Nanobody substitutions against a bacterial DUF2442 protein

The target is a bacterial DUF2442 domain-containing protein, possibly represented here by a single domain. The site lies mostly on beta strands, where hydrophobic side chains sit among lysines and acidic residues.

Target sequence: MNPRVQKVKPLDNFKLLVVFENGEERIFDVAPYLDKGVFTELRALNVFNSAHVAGGTVQWGNEADLCPDTLFEDSVPYKKQTI

Starting nanobody (VHH): QVQLQESGGGLVMTGGSLRLSCAVSGRTLSIAIMAWFRQAPGKEREFVSGMDFRYDVTYSADSVKDRFTISRDKTKNTVYLQMNSLKPEDTAVYYCAALDDDVSLFDWDTIDFDYWGQGTQVTVSS

Predicted complex (target, then binder):
Amino acid sequence: MNPRVQKVKPLDNFKLLVVFENGEERIFDVAPYLDKGVFTELRALNVFNSAHVAGGTVQWGNEADLCPDTLFEDSVPYKKQTI
Amino acid sequence: QVQLQESGGGLVMTGGSLRLSCAVSGRTLSIAIMAWFRQAPGKEREFVSGMDFRYDVTYSADSVKDRFTISRDKTKNTVYLQMNSLKPEDTAVYYCAALDDDVSLFDWDTIDFDYWGQGTQVTVSS
């Protein structure tokens, strides 16, 4: 099973830095979603910057959220965990 | 040794634009992150915008996020800060900083960078 979200930080250009419970840091690009339903509201930076962790995933202040498997599977590694 | 030189500062009217440049020289192959900071009189130095060269990601402070853009010329050792829609509260000395360590983006605004320029004055008048 994919790990769940532990921390999130909104970055420039509608990207998110996401830290998962397994310690991985990954970059997720929200831009492809900005023309879809409730995600269109994220184009406002005050809404995009409201990103926070809820229920093991990312939710915004307008209550939009992402599937946690999508967040993990469609993100790219930022910093590989060293053992 | 890494050396940083800022340029492009000056006096500008409210609503105007400036582009700051930071020329990087010395042992530049290890530089992973560069950022701009600013310090207004009587205030603590604050993070403005940063770029991680390894992953082509940028992060900007909320107060400037929709107005300032950090960029890099890959063919030159130069980093830029494009400042648009300037306000009097943007008046400060702007510093270029560089880091050759691998650090989390969560920490960029709280860590001490290894290398600093001497600063360039930006003054925004009404």

All structures and binding effects described here are computed, not measured. Residues are numbered sequentially along each chain, not by an antibody scheme.

In the starting model, CDR2 reaches from target Asp12 to Tyr78, and framework residues Ser60 and Lys65 also engage Asp12. In CDR3, binder Leu105 and Phe106 cover the surface around target Leu17. Each mutant is built on and compared with the current lead, initially this design.

The mutant with Y59G and F106Y is strongly disfavored by the calculation. In the lead, binder Tyr59 rests against target Lys9 and Leu11, while Phe106 covers target Lys7, Val8, Lys9, Leu17 and Val19. The mutant cannot be placed reliably. Glycine removes a packing ring and loosens the backbone, a plausible cause, although the substitutions are not separated.

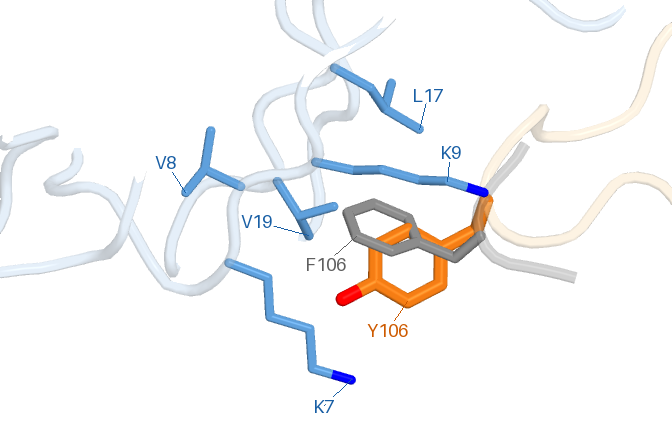
F106Y beside target Lys7, Val8, Lys9, Leu17 and Val19, with the old side chain gray, the new one orange and target residues blue. Dashes in these pictures mark polar contacts in a single prediction; the text goes by what most predictions agree on, which may be fewer bonds.

For D102I with F106Y, both in CDR3, the predicted effect is positive. Binder Asp102 forms a salt bridge with target Lys79, whereas isoleucine lies against both Tyr78 and Lys79. Binder Tyr106 keeps most of the phenylalanine packing and adds a hydrogen bond to the target Val8 backbone. CDR2 also gains bonds to the backbone of target Pro77 and Tyr78, while binder Asp52 loses its bond to Tyr78. Either the nonpolar contact or the added hydroxyl could help. Both substitutions enter the current lead.

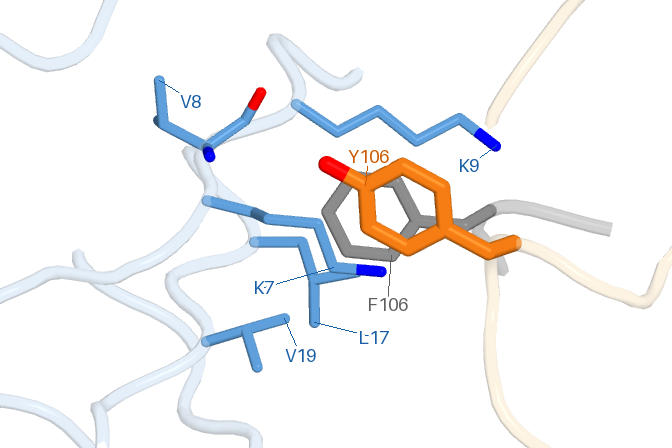
F106Y with target Lys7, Val8, Lys9, Leu17 and Val19.

Combining T58I and Y106R is expected to reduce affinity sharply. Isoleucine lacks the hydroxyl through which binder Thr58 bonds to target Asp12, and arginine replaces a ring with a positive charge near target Lys7 and Lys9. Either could be costly, but no dependable structure emerges to show the new contacts.

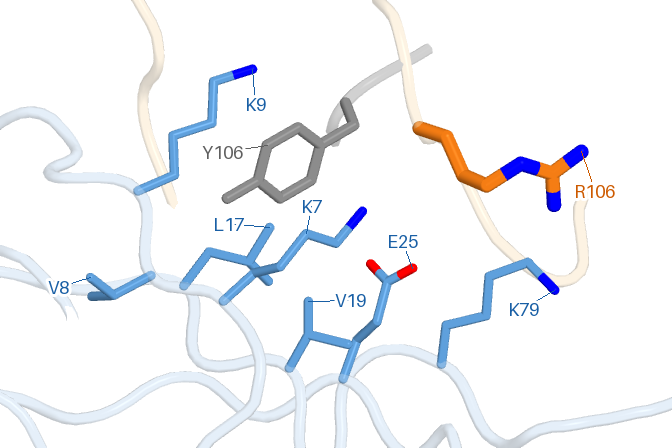
Y106R overlaid on the earlier design's pose, near target Lys7, Lys9, Val19 and Glu25.

I102D with V103G has a large negative predicted effect. The reversion removes the isoleucine that contacts target Tyr78 and Lys79. Binder Val103 bonds to Tyr78 through its backbone, which glycine could also do, but added flexibility may unsettle CDR3. How this mutant would sit is uncertain.

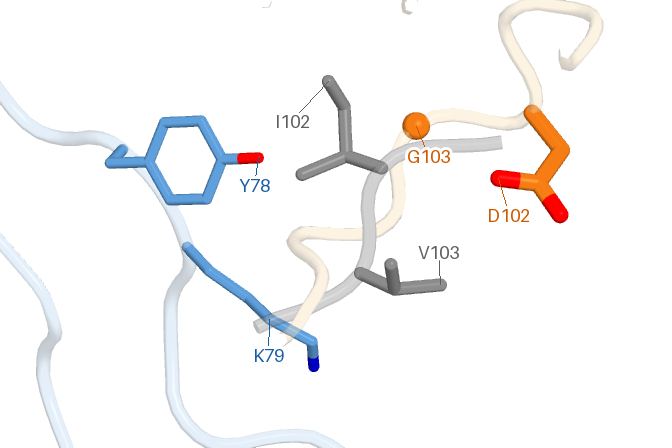
I102D and V103G overlaid on the earlier design's pose, beside target Tyr78 and Lys79.

The calculation strongly disfavors I33F with Y106F. Binder position 33, in CDR1, only grazes target Tyr78 with either side chain. Binder Phe106 still covers its patch but cannot make tyrosine's side-chain bond to the target Val8 backbone. The missing hydroxyl may matter, as may the extra bulk in CDR1.

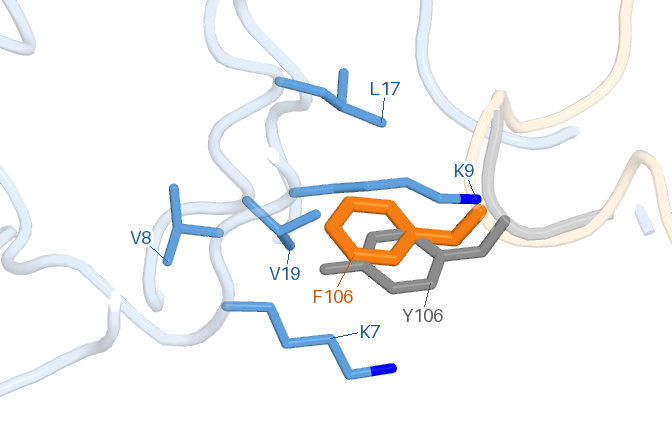
Y106F among target Lys7, Val8, Lys9, Leu17 and Val19.

The CDR2 pair T58R and Y59L is expected to reduce affinity. Binder Arg58 preserves the backbone pairing with target Asp12 but loses threonine's side-chain hydrogen bond, and no salt bridge replaces it. Binder Leu59 still touches target Lys9 and Leu11. A short hydroxyl side chain may suit Asp12 better than a long cation, though losing the ring at 59 could also contribute.

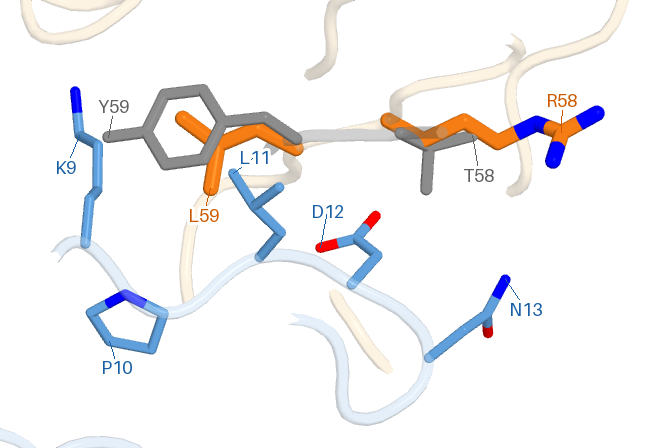
T58R and Y59L along the target stretch from Lys9 to Asn13.

The CDR2 pair Y55H and T58S is expected to enhance affinity. Binder His55 retains tyrosine's bond to the target Pro77 backbone and adds packing against Ile27 and Tyr78, suggesting that the smaller ring fits more closely. Binder Ser58 keeps all of threonine's contacts with target Asp12. Nearby, binder Val57 gains contact with target Leu11 as Leu105 in CDR3 loses it, and the binder Tyr59 backbone bonds to Asp12. Both substitutions are carried forward, with their separate contributions unresolved.

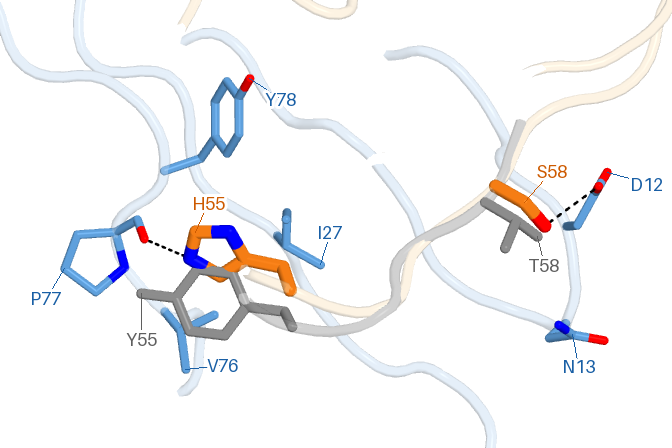
Y55H and T58S with target Asp12, Ile27, Pro77 and Tyr78.

For S104W with Y106Q, the predicted effect is strongly negative. Tryptophan puts a bulky ring where binder Ser104 bonds to target Glu25, while glutamine removes the aromatic surface lying on target Lys7, Val8, Lys9 and Leu17. Crowding and lost packing are reasonable guesses, since the modelled complex is too uncertain to interpret.

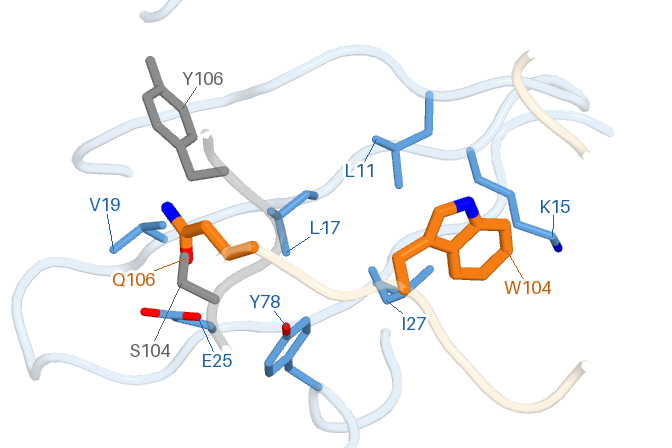
S104W and Y106Q near target Leu17, Val19, Glu25 and Tyr78.

I33V with L105F is disfavored by the calculation. Binder Val33 loses isoleucine's marginal contact with target Tyr78. Binder Phe105 keeps leucine's packing against target Leu17 and Tyr78 and reaches Leu11, but its backbone no longer bonds to target Glu25. Binder His55 also switches backbone partners, from target Pro77 to Lys79. The larger side chain may gain contact at the expense of polar geometry.

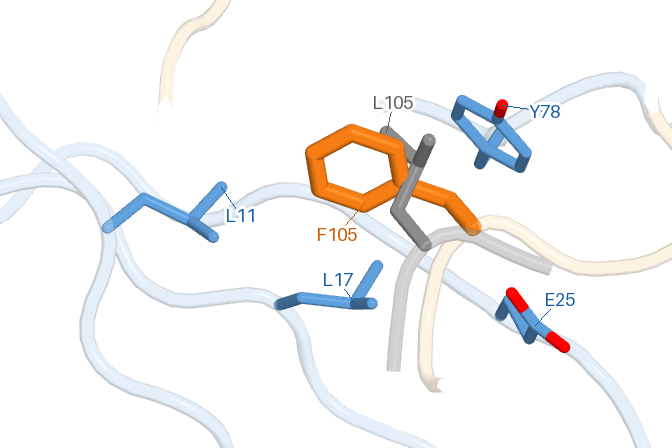
L105F beside target Leu11, Leu17, Glu25 and Tyr78.

D52N together with Y106F is expected to reduce affinity substantially. Binder Asn52 keeps the hydrogen bond to target Tyr78 but loses aspartate's packing there, along with its charge. Binder Phe106 retains the lead's contacts and adds target Val19. These small contact changes do not explain so large a drop.

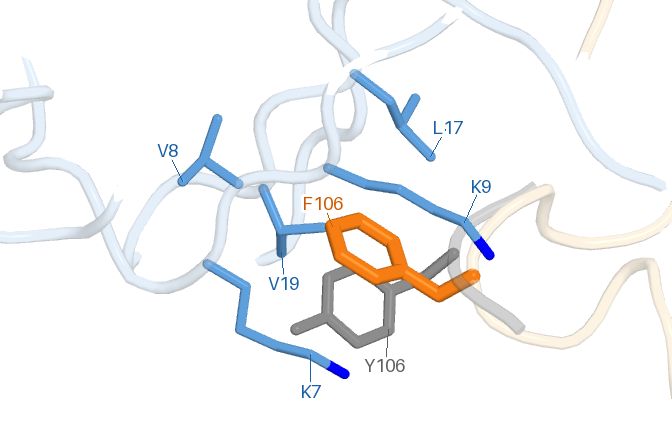
Y106F against target Lys7, Val8, Lys9, Leu17 and Val19.

The S58Y and Y59H mutant is heavily disfavored by the calculation. A large ring replaces the serine bonded to target Asp12, and a smaller, more polar ring replaces the tyrosine on target Lys9 and Leu11. No trustworthy arrangement is found, perhaps because this closely paired stretch of CDR2 cannot accommodate the new shapes.

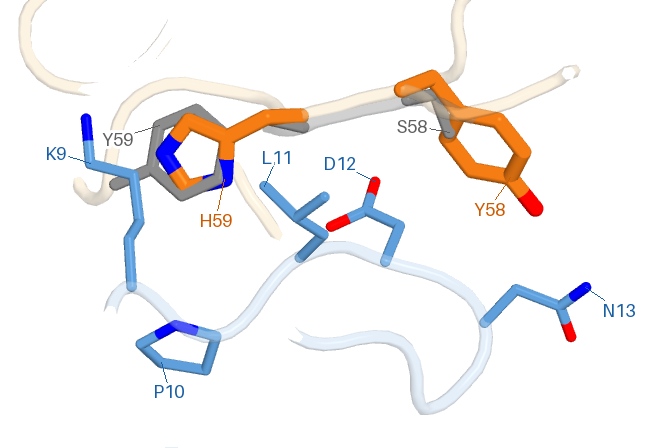
S58Y and Y59H beside target Lys9, Pro10, Leu11, Asp12 and Asn13.

With H55Y and L105Y, the predicted effect is large and negative. Binder Tyr55 contacts target Tyr78 and Lys79 but gives up histidine's contact with Ile27 and bond to Pro77. Binder Tyr105 keeps only target Tyr78, losing Leu17 and Glu25, and binder Ile102 and Val103 also let go of Tyr78. The larger rings appear to disturb both loops, despite a new salt bridge from binder Asp109 to target Lys9.

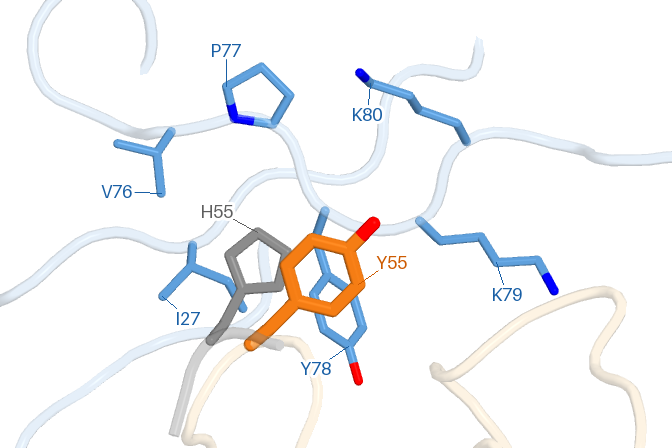
H55Y with target Ile27, Pro77, Tyr78 and Lys79.

With D52E and T110S, the predicted effect is large and positive. Binder Glu52 keeps the negative charge on a longer side chain and still lies against target Tyr78, though without aspartate's hydrogen bond. Position 110 in CDR3 has no persistent target contact before or after, and binder Tyr106 loses contact with target Leu17. The contacts do not account for the gain, and neither substitution can be credited alone. This mutant becomes the current lead.

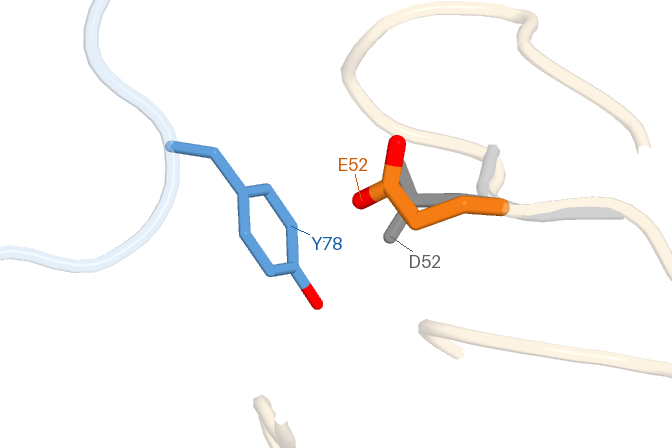
D52E beside target Tyr78.

The calculation strongly disfavors S58T with Y106F. Binder Thr58 engages target Asp12 just as serine does, while Phe106 keeps tyrosine's packing and adds target Leu17 and a backbone bond to Lys9. The contacts again offer no explanation. Every mutant containing Y106F scores much worse, which suggests a preference for tyrosine, but each has a second substitution, and the current lead lacks the bond to target Val8.

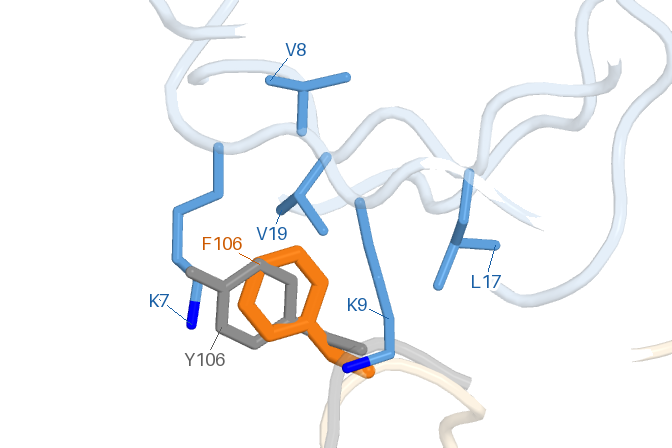
Y106F near target Lys7, Val8, Lys9, Leu17 and Val19.

V57S with Y106H is expected to reduce affinity greatly. Binder Val57 sits against target Leu11 and Ile27, a nonpolar setting that probably suits serine poorly. Histidine offers less surface than tyrosine to target Lys7, Val8, Lys9 and Val19. The mutant has no well-defined placement, so lost packing remains an inference.

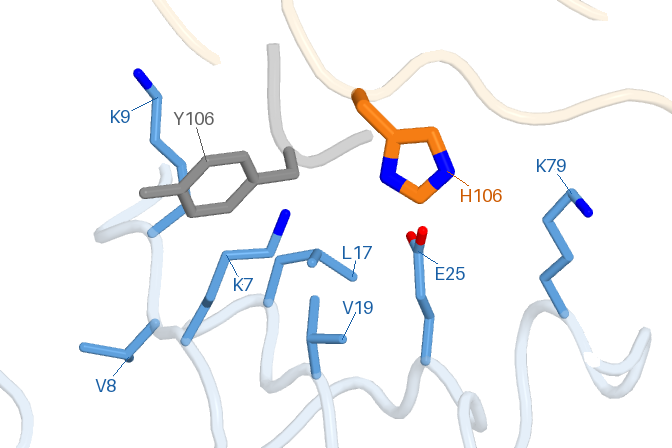
Y106H overlaid on the earlier design's pose, near target Lys7, Val8, Lys9 and Val19.

S58H with S104W has a strongly negative predicted effect. In the lead, these binder serines bond to target Asp12 and Glu25, respectively. Rings may be too bulky to replace their hydroxyls, although the calculation gives no reliable view of the resulting interface.

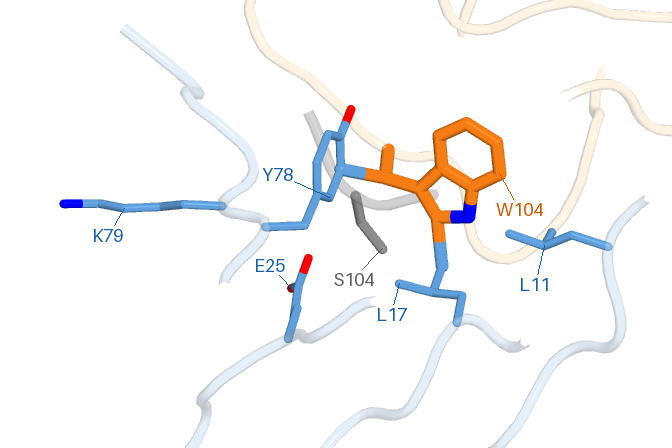
S104W with target Leu11, Leu17, Glu25, Tyr78 and Lys79.

The best design overall carries D52E, Y55H, T58S, D102I, F106Y and T110S. It is strongly favored over the start by the calculation, and its interface is predicted with confidence.

Final sequence: QVQLQESGGGLVMTGGSLRLSCAVSGRTLSIAIMAWFRQAPGKEREFVSGMEFRHDVSYSADSVKDRFTISRDKTKNTVYLQMNSLKPEDTAVYYCAALDDIVSLYDWDSIDFDYWGQGTQVTVSS

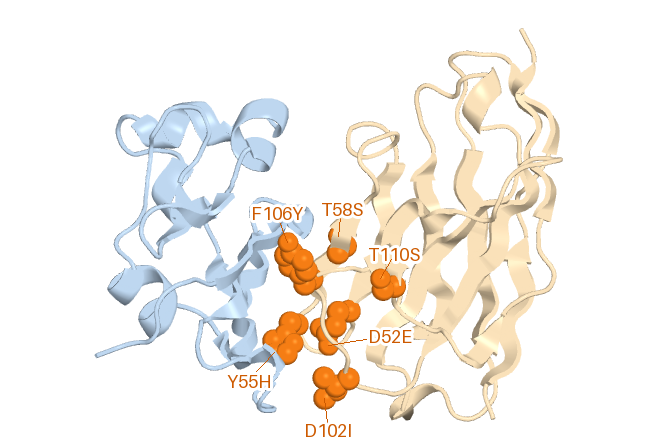
The whole final complex, with the target pale blue, the binder pale orange and side chains that differ from the start as orange spheres.

For this target, the predictions favor small hydroxyl side chains facing the acidic residues: binder Ser58 and Ser60 at target Asp12, supported by a salt bridge from binder Lys65, and binder Ser104 at target Glu25. They favor aliphatic packing from binder Val57, Ile102 and Leu105 across target Leu11, Leu17, Ile27 and Tyr78. The preferred design also places tyrosines at binder positions 59 and 106 along the strand bearing target Lys9, with a compact histidine at 55 and a glutamate at 52 beside target Tyr78.

The predictions argue against bulky residues at binder positions 58 and 104, aromatic rings at 105, glycine at 59 or 103, serine at 57, and replacing Tyr106. Because the substitutions come in pairs, these preferences are best supported in combination.